The target was a TonB-dependent receptor domain-containing protein from Campylobacter showae.

Target sequence: MSFFSRQNVFDKLILSQSYAYVNATIKKGDNAGKEVPYVSKHKFIFGADYEIVSDLHLFADYKFYSKKKDLNYDDISSRSIVDVGVSYKFKNGFGITGGVKNLFNKKYYDYQGKNSQTGIYEYSPANERNYYVEFKYTY

Starting minibinder: DEDDEREEREAEEFLRRMKRLFDALFRALLREARRRGDREAIRNIRRQYAKQQETFRINEEAMRESFRQ

Backbone model:
Amino acid sequence: MSFFSRQNVFDKLILSQSYAYVNATIKKGDNAGKEVPYVSKHKFIFGADYEIVSDLHLFADYKFYSKKKDLNYDDISSRSIVDVGVSYKFKNGFGITGGVKNLFNKKYYDYQGKNSQTGIYEYSPANERNYYVEFKYTY
Amino acid sequence: DEDDEREEREAEEFLRRMKRLFDALFRALLREARRRGDREAIRNIRRQYAKQQETFRINEEAMRESFRQ
């Protein structure tokens, strides 16, 4: 189930909102009826795009992912991530976008698992705050 | 159960936080439009604020329905 909305508040401001729900369950085997590991059931994305001056845009995304399960059905915590960026389009069709992903450096894990010998959890961290530049051409 | 209740509470807190941010944004936009005396902007911003509030209501209902299954 999913919903999406985009609204132009005035000439220069666009807001977007979306929600997605996924209920994935295992159908057969010893784990039948359990949720599929590593899937967040709930996802919200809120976006804003502001045209500062002609062809120059400032944008932000605020994303929420609900908790998910690891292979031992222990919780991998929920997370909220903020990305921000700036984009500019030149009249010749060339464009440049630059920004910061995970602006607040939220710590979270892509993977976790319990070591069967020690009983201690081991973790693979997700991306920390990072910076990017993207070049695009449209004609 | 307790895990489902915590997950719902976290999702609701996120939505409540976002609603507060958007309410503050629209209040600031209206304040500036009123300061300028721009009646067309005031009318449009009010319309868009009402649409944003309805969208939050729909998303909140969809999320709550997902927890009831």
């Amino acid at each position: 189930m999913s919903f999406f909305s985009r609204q132009n508040v005035f000439d220069k401001l666009i807001l977007s909102q979306s929600y997605a729900y996924v209920n994935a369950t295992i159908k057969k085997g010893d784990n039948a009826g359990k949720e599929v590991p590593y899937v967040s059931k709930h996802k919200f994305i809120f976006g804003a795009d502001y045209e500062i001056v002609s062809d120059l845009h400032l944008f932000a995304d605020y994303k929420f992912y609900s908790k998910k399960k690891d292979l031992n059905y222990d919780d991998i915590s929920s997370r909220s991530i903020v990305d921000v960026g700036v984009s500019y389009k030149f009249k010749n069709g060339f464009g440049i976008t630059g920004g910061v992903k995970n602006l607040f450096n939220k710590k979270y894990y892509d993977y976790q698992g319990k070591n069967s010998q020690t009983g201690i959890y081991e973790y693979s961290p997700a991306n920390e705050r990072n910076y990017y530049v993207e070049f695009k051409y449209t004609y | 159960d307790e895990d489902d209740e915590r997950e719902e509470r976290e999702a609701e807190e996120f939505l409540r936080r976002m609603k507060r941010l958007f309410d503050a944004l629209f209040r600031a936009l209206l304040r500036e439009a009123r300061r300028r005396g721009d009646r067309e902007a005031i009318r449009n911003i009010r319309r868009q604020y009402a649409k944003q509030q309805e969208t939050f209501r729909i998303n909140e209902e969809a999320m709550r329905e997902s927890f009831r299954q």

All structures and changes in binding described here were computed, and none was checked by experiment.

## Variant 1: R17S/M18D

Binder residues R17 and M18 lay in the first helix and had no contacts that could be assigned, because the starting design had no reliable pose on the target. Predicted binding was reduced by R17S/M18D. The variant's placement was equally uncertain, so contacts offered no explanation. The starting design remained the reference, the best design so far.

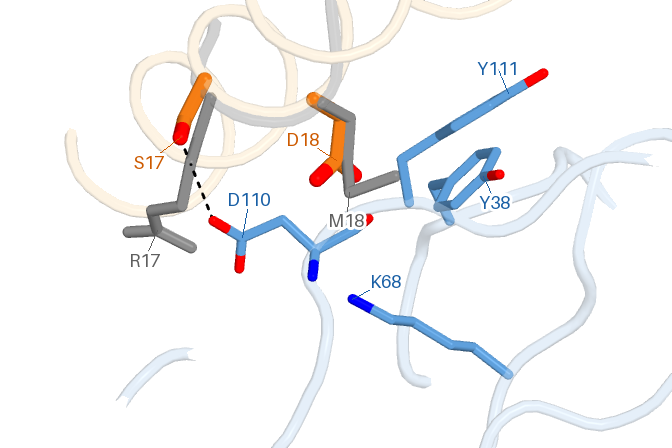
R17S/M18D near target Y38, K68, D110 and Y111, with the old binder laid onto the new pose, old side chains in gray, new ones in orange and target residues in blue. Here and below, any dashes link polar atoms that lie close in one sampled model; only those that persist from model to model count as bonds in the text.

## Variant 2: N59M

N59M replaced an asparagine in the binder's second helix whose partners, if any, could not be determined. The variant was expected to be a much stronger binder and became the reference. The design now had a defined pose, with M59 packed against target F3, Q17, Y19 and F46. A flexible, nonpolar side chain probably suited this largely aromatic patch of the target's strands better than a short amide did.

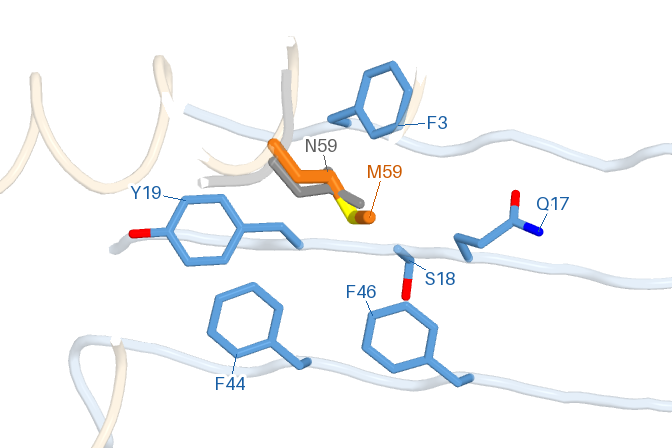
N59M with target F3, Q17, S18, Y19, F44 and F46.

## Variant 3: F26P

Binder F26, in the first helix, rested on target V9 and L15. F26P was expected to reduce affinity sharply and was dropped. The proline made no lasting contact, and binder Q48 lost its hydrogen bonds to target Q7. New contacts elsewhere, including a salt bridge from binder D3 to target K67, did not compensate. Proline removed a large hydrophobic ring and, lacking a backbone NH, may also have distorted the helix.

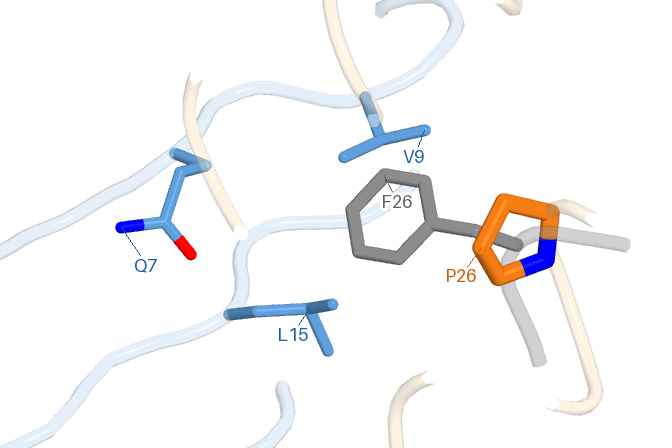
F26P with target Q7, V9 and L15.

## Variant 4: D1S

D1S altered the binder's first residue, which sat in a loop without any stable target contact. Predicted binding was essentially unchanged, and the reference was kept. The serine also stayed clear of the target, suggesting that the charge at this tip mattered little.

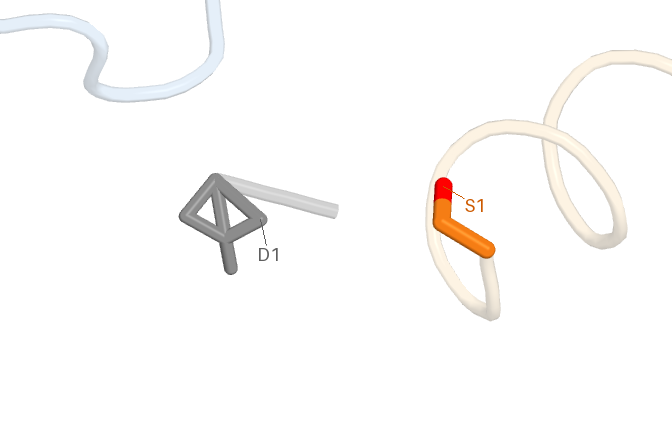
D1S, with the old binder laid onto the new pose and no target residue near enough to be drawn.

## Variant 5: F14S/F26Q

F14S/F26Q changed two phenylalanines of the binder's first helix. F14 had packed against target F44, F46, Y62 and F64, and F26 against target V9 and L15. The variant was far inferior by the score and was discarded.

S14 hydrogen-bonded to target Y62 and still touched F64, but no longer reached F44 or F46, while Q26 had no consistent partner. The new hydrogen bond was probably a poor exchange for so much nonpolar packing, although the cost could not be divided between the two mutations.

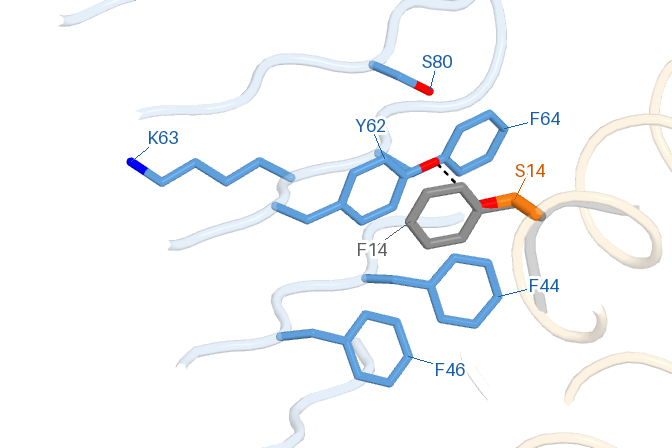
F14S with target F44, F46, Y62, K63, F64 and S80.

## Variant 6: R6Y/M63F

Binder R6, in the first helix, had no regular target partner, whereas M63, in the second, lay against target Y19 and F44. With R6Y/M63F, predicted binding was greatly reduced, so the reference stood.

Y6 remained off the target. F63 kept target Y19 but traded F44 for H42, and binder M59 lost its packing on target Q17. The rigid ring may have fitted less well than the pliable methionine, though M63F was not tested alone.

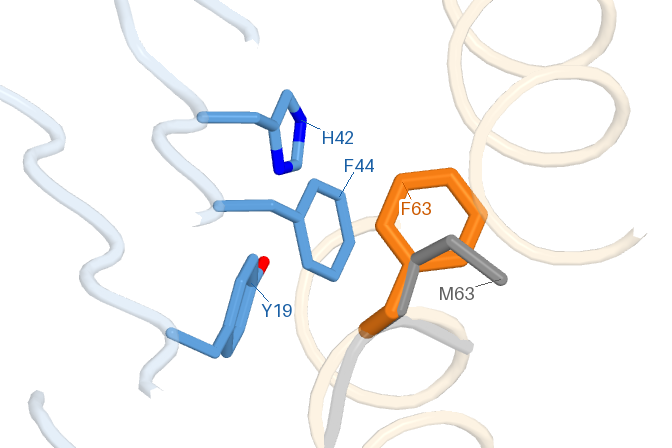
M63F with target Y19, H42 and F44.

## Variant 7: E7P/A11G

E7P/A11G affected neighboring turns of the binder's first helix. E7 had packed on target K41, H42, S66 and K67 and hydrogen-bonded to that serine, and A11 had touched target H42. A much weaker binder was predicted, and neither mutation was kept.

P7 only grazed target K41 and H42, and G11 only grazed target F44. Proline and glycine both tend to destabilize helices, so a loosened helix could have added to the lost contacts. Their separate effects were unknown.

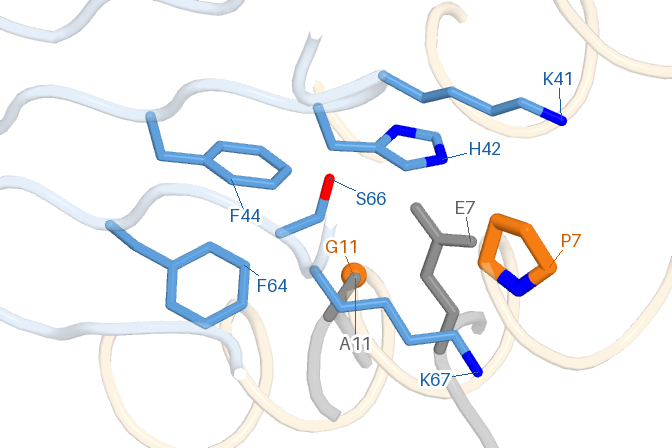
E7P/A11G with target K41, H42, F44, F64, S66 and K67.

## Variant 8: R6K/L25V

In the binder's first helix, R6 made no persistent target contact and L25 leaned on target L15. R6K/L25V left predicted binding about the same, and the reference did not change. K6 kept the positive charge and stayed off the target, while the shorter V25 no longer held contact with target L15. That contact was probably peripheral.

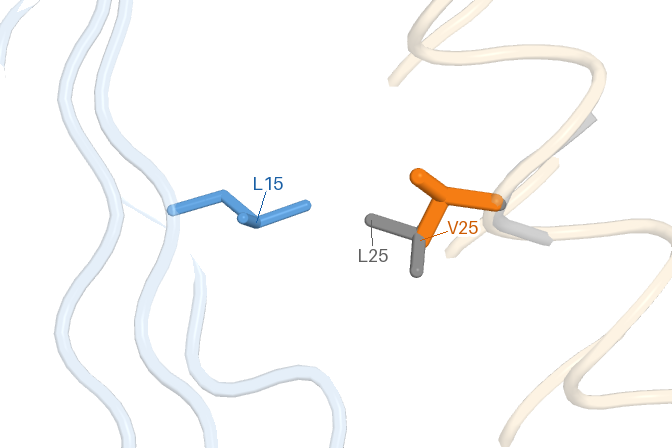
L25V with target L15.

## Variant 9: I45N

Binder I45, in the second helix, only brushed target V9. I45N was expected to reduce affinity and was not retained. N45 had no stable target contact, and binder M59 shifted from target Q17 toward F44. Losing so faint a contact did not readily explain the result. The isoleucine may have helped hold the binder's helices together, a role for which a polar, helix-disfavoring asparagine is less suited.

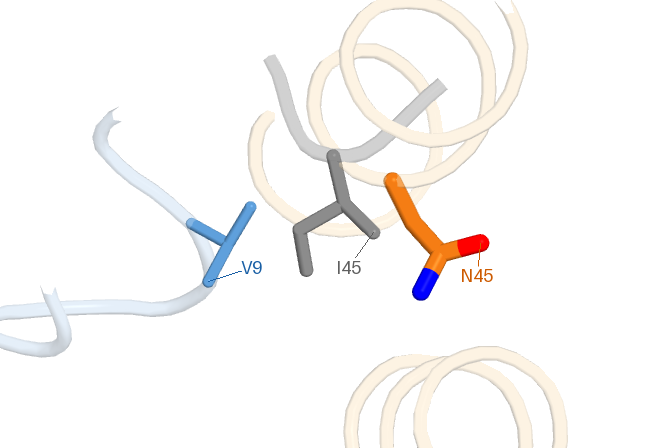
I45N with target V9.

## Variant 10: E2A/I58V

Binder E2, at the start of the first helix, had no steady partner, and I58, in the second helix, packed on target F3. E2A/I58V was comparable to the reference by the score and was not adopted. A2 stayed off the target, V58 still met target F3, and binder D3 gained a salt bridge to target K67. The smaller branched side chain appeared sufficient at position 58.

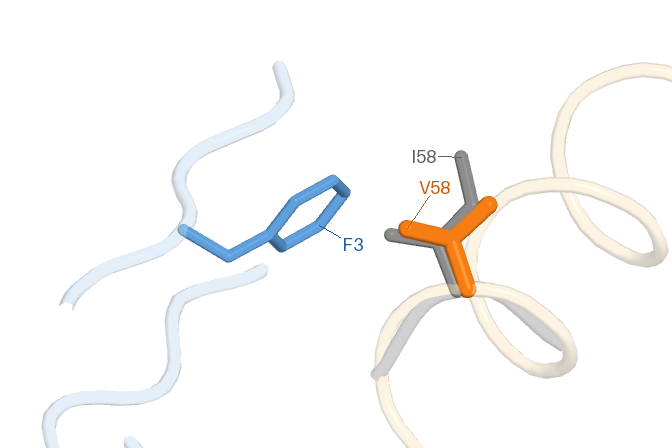
I58V with target F3.

## Variant 11: T55N

Binder T55, in the second helix, packed against target F3 and Q17 and hydrogen-bonded to target S5. T55N was expected to enhance affinity, and it joined N59M in the new reference.

N55 preserved the F3 packing and the S5 hydrogen bond while adding a hydrogen bond to target Q17. Elsewhere, binder A62 came to rest on target M1, and binder S66 lost its hydrogen bond to target Y19. The short amide, both a donor and an acceptor, probably had the right reach to link target S5 and Q17.

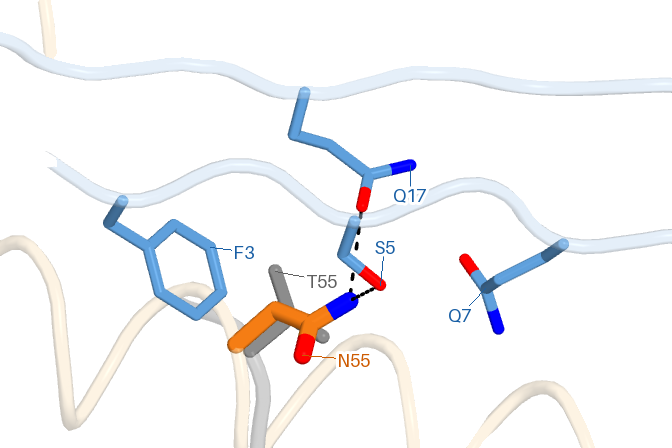
T55N with target F3, S5, Q7 and Q17.

## Variant 12: I58T

I58T placed a hydroxyl where the isoleucine of the binder's second helix touched target F3. No real change in affinity was predicted, and I58 was kept. T58 still packed on target F3. As with valine, a small branched side chain seemed enough, even a partly polar one.

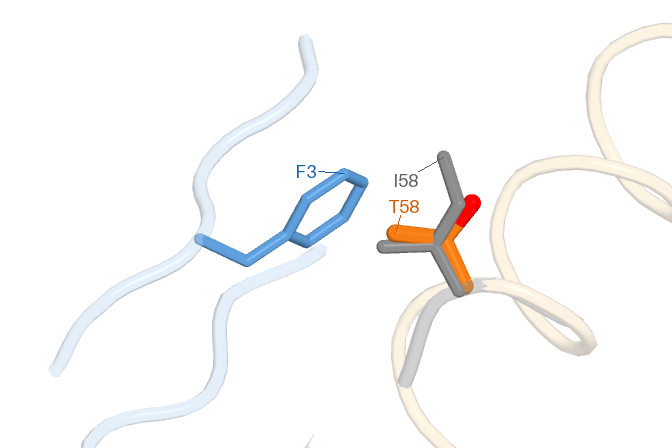
I58T with target F3.

## Variant 13: M18H

Binder M18, in the first helix, lay against target F46 and Y62. Predicted binding was strongly reduced by M18H, which was rejected.

H18 kept target F46 but exchanged Y62 for Q17. Binder Q52 lost its hydrogen bond to that same Q17, and binder E7 lost a salt bridge to target K67. The bulky, rigid imidazole may have intruded on the polar contacts around target Q17.

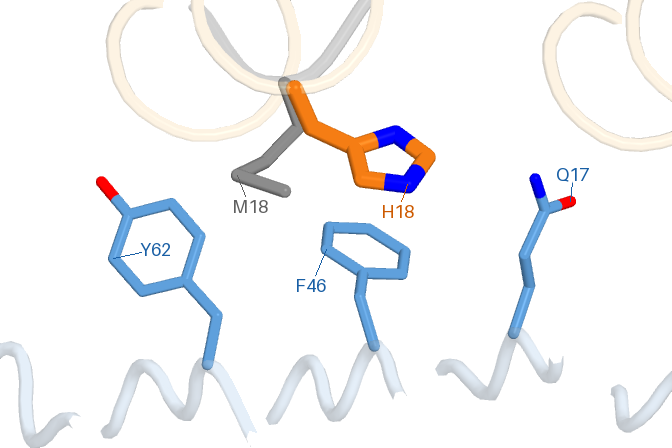
M18H with target Q17, F46 and Y62.

## Variant 14: E7D

E7D shortened an acidic side chain in the binder's first helix. The glutamate had packed on target K41, H42, S66 and K67, with a hydrogen bond to that serine and a salt bridge to K67. The variant was expected to bind about as well as the reference, which was retained.

D7 kept only the packing on target K67, and binder A11 lost touch with target H42. The glutamate's polar contacts therefore seemed to contribute little. In hindsight, the decline with E7P/A11G more likely reflected backbone disruption or the loss of the alanine.

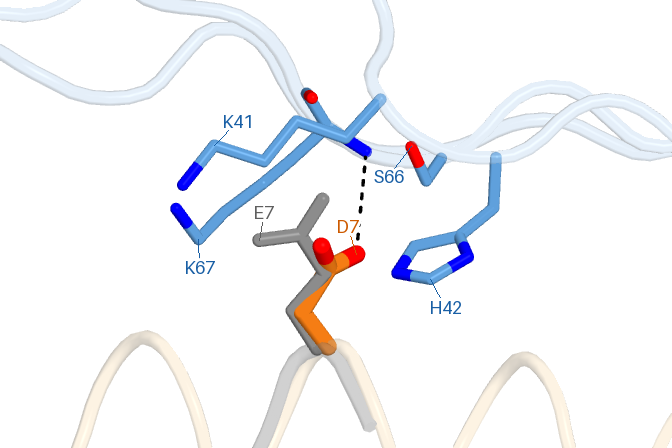
E7D with target K41, H42, S66 and K67.

## Variant 15: S66A

The binder's S66, near the end of its second helix, touched target Y21. S66A made no appreciable difference to predicted binding and was not carried forward. A66 packed on the same tyrosine, with some reshuffling of contacts along the first helix. The hydroxyl appeared dispensable, consistent with the earlier loss of its hydrogen bond to target Y19.

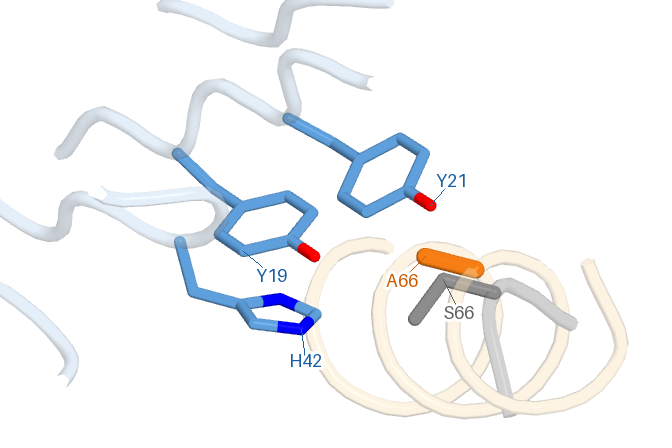
Binder S66A with target Y19, Y21 and H42.

## Variant 16: M18N/N44Q

M18N/N44Q changed both binder helices. M18 had packed on target F46 and Y62, while N44 had no sustained target contact. The variant was superior by the score and became the reference, with N59M and T55N still in place.

N18 held both aromatic contacts, and Q44 hydrogen-bonded to the backbone of target N8 and V9. Binder E10 and A11 gained packing on target F64, although binder E7 lost its salt bridge to target K67. Glutamine's extra length probably brought its amide within reach of the target strand, but neither mutation could be credited alone. The tolerance of asparagine suggested that histidine's difficulty at position 18 had been shape more than polarity.

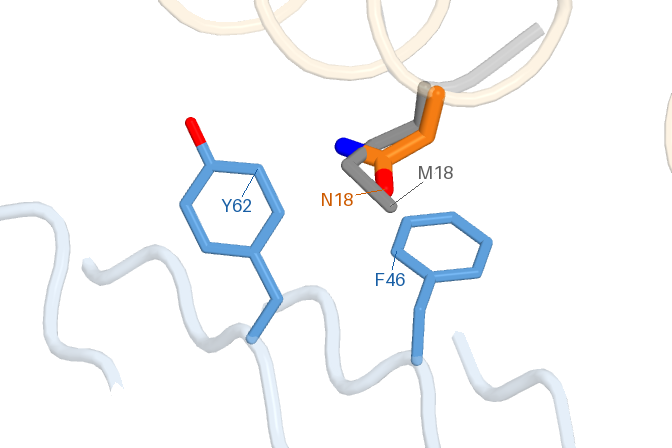
M18N with target F46 and Y62.

## Variant 17: F26Y

F26Y added a hydroxyl to the ring in the binder's first helix that packed on target V9 and L15. Predicted affinity stayed roughly level, so the reference kept F26. Y26 maintained both contacts and formed a hydrogen bond to target Q7. Set beside the proline and glutamine variants, this suggested that the ring's packing was what mattered, with the extra hydrogen bond adding little.

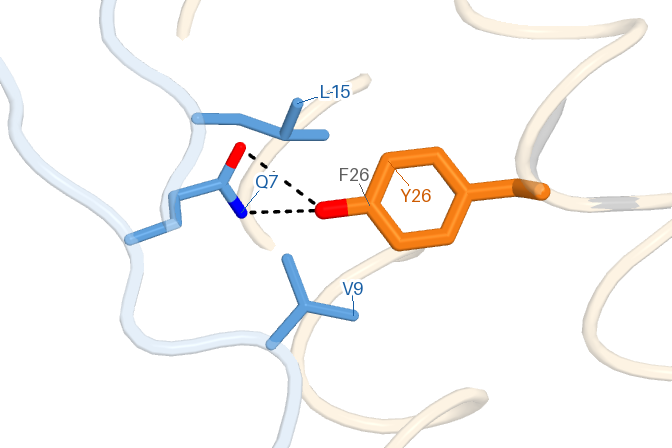
F26Y with target Q7, V9 and L15.

## Variant 18: L21V/N55Q

Binder L21, in the first helix, touched target Y62. N55, in the second, packed on target F3 and hydrogen-bonded to target S5 and Q17. L21V/N55Q was expected to be a far weaker binder and was set aside.

V21 fell short of the target, and Q55 kept S5 but lost F3 and Q17. Binder R17 also lost its packing on target Y62, and binder Q44 its hydrogen bond to the backbone of target N8. The longer amide may have overshot the site that asparagine fitted, though the shortening at position 21 could equally have contributed.

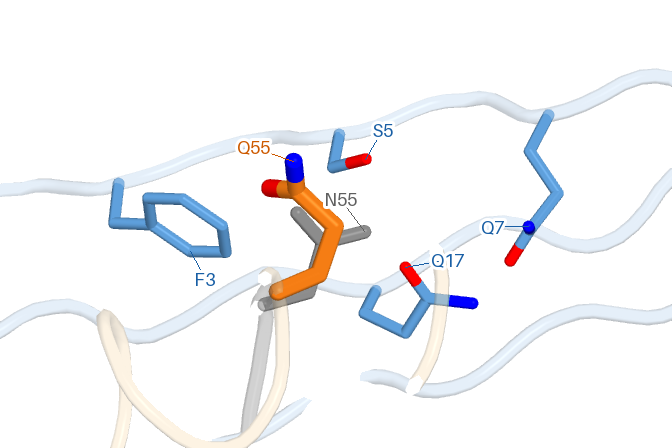
N55Q with target F3, S5, Q7 and Q17.

## The overall best design

The best design was variant 16, which carried M18N/N44Q/T55N/N59M. It was expected to be a much stronger binder than the starting design, and its interface was modelled with confidence.

Final sequence: DEDDEREEREAEEFLRRNKRLFDALFRALLREARRRGDREAIRQIRRQYAKQQENFRIMEEAMRESFRQ

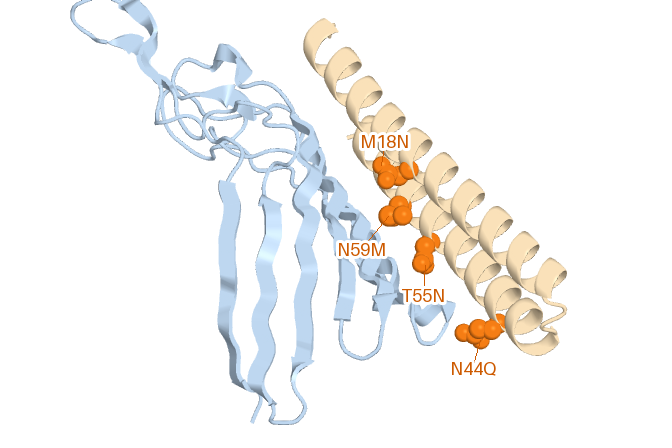
The final complex, with the target in pale blue, the binder in pale orange and the side chains that differ from the start as orange spheres.

## What the target wanted

The predictions favored two intact helices laying nonpolar side chains across the target's aromatic-rich strands. The clearest gain came from methionine at binder position 59, against target F3, Q17, Y19 and F46. An aromatic ring at position 26 suited target V9 and L15. Binder F14, on target F44, F46, Y62 and F64, and binder M63, on target Y19 and F44, also looked worth keeping, though each was changed only alongside another mutation.

Polar groups were favored where their length matched a partner: asparagine at binder position 55 for target S5 and Q17, and probably glutamine at 44 for the backbone of target N8 and V9. Position 18 accepted methionine or asparagine against target F46 and Y62. Binder positions 1, 2, 6, 7, 25, 58 and 66 tolerated modest changes.

The predictions argued against proline or glycine within the first helix, polar replacements for F14, F26 or I45, and histidine at position 18. The pairs R17S/M18D, R6Y/M63F and L21V/N55Q were also disfavored, without a single culprit being established.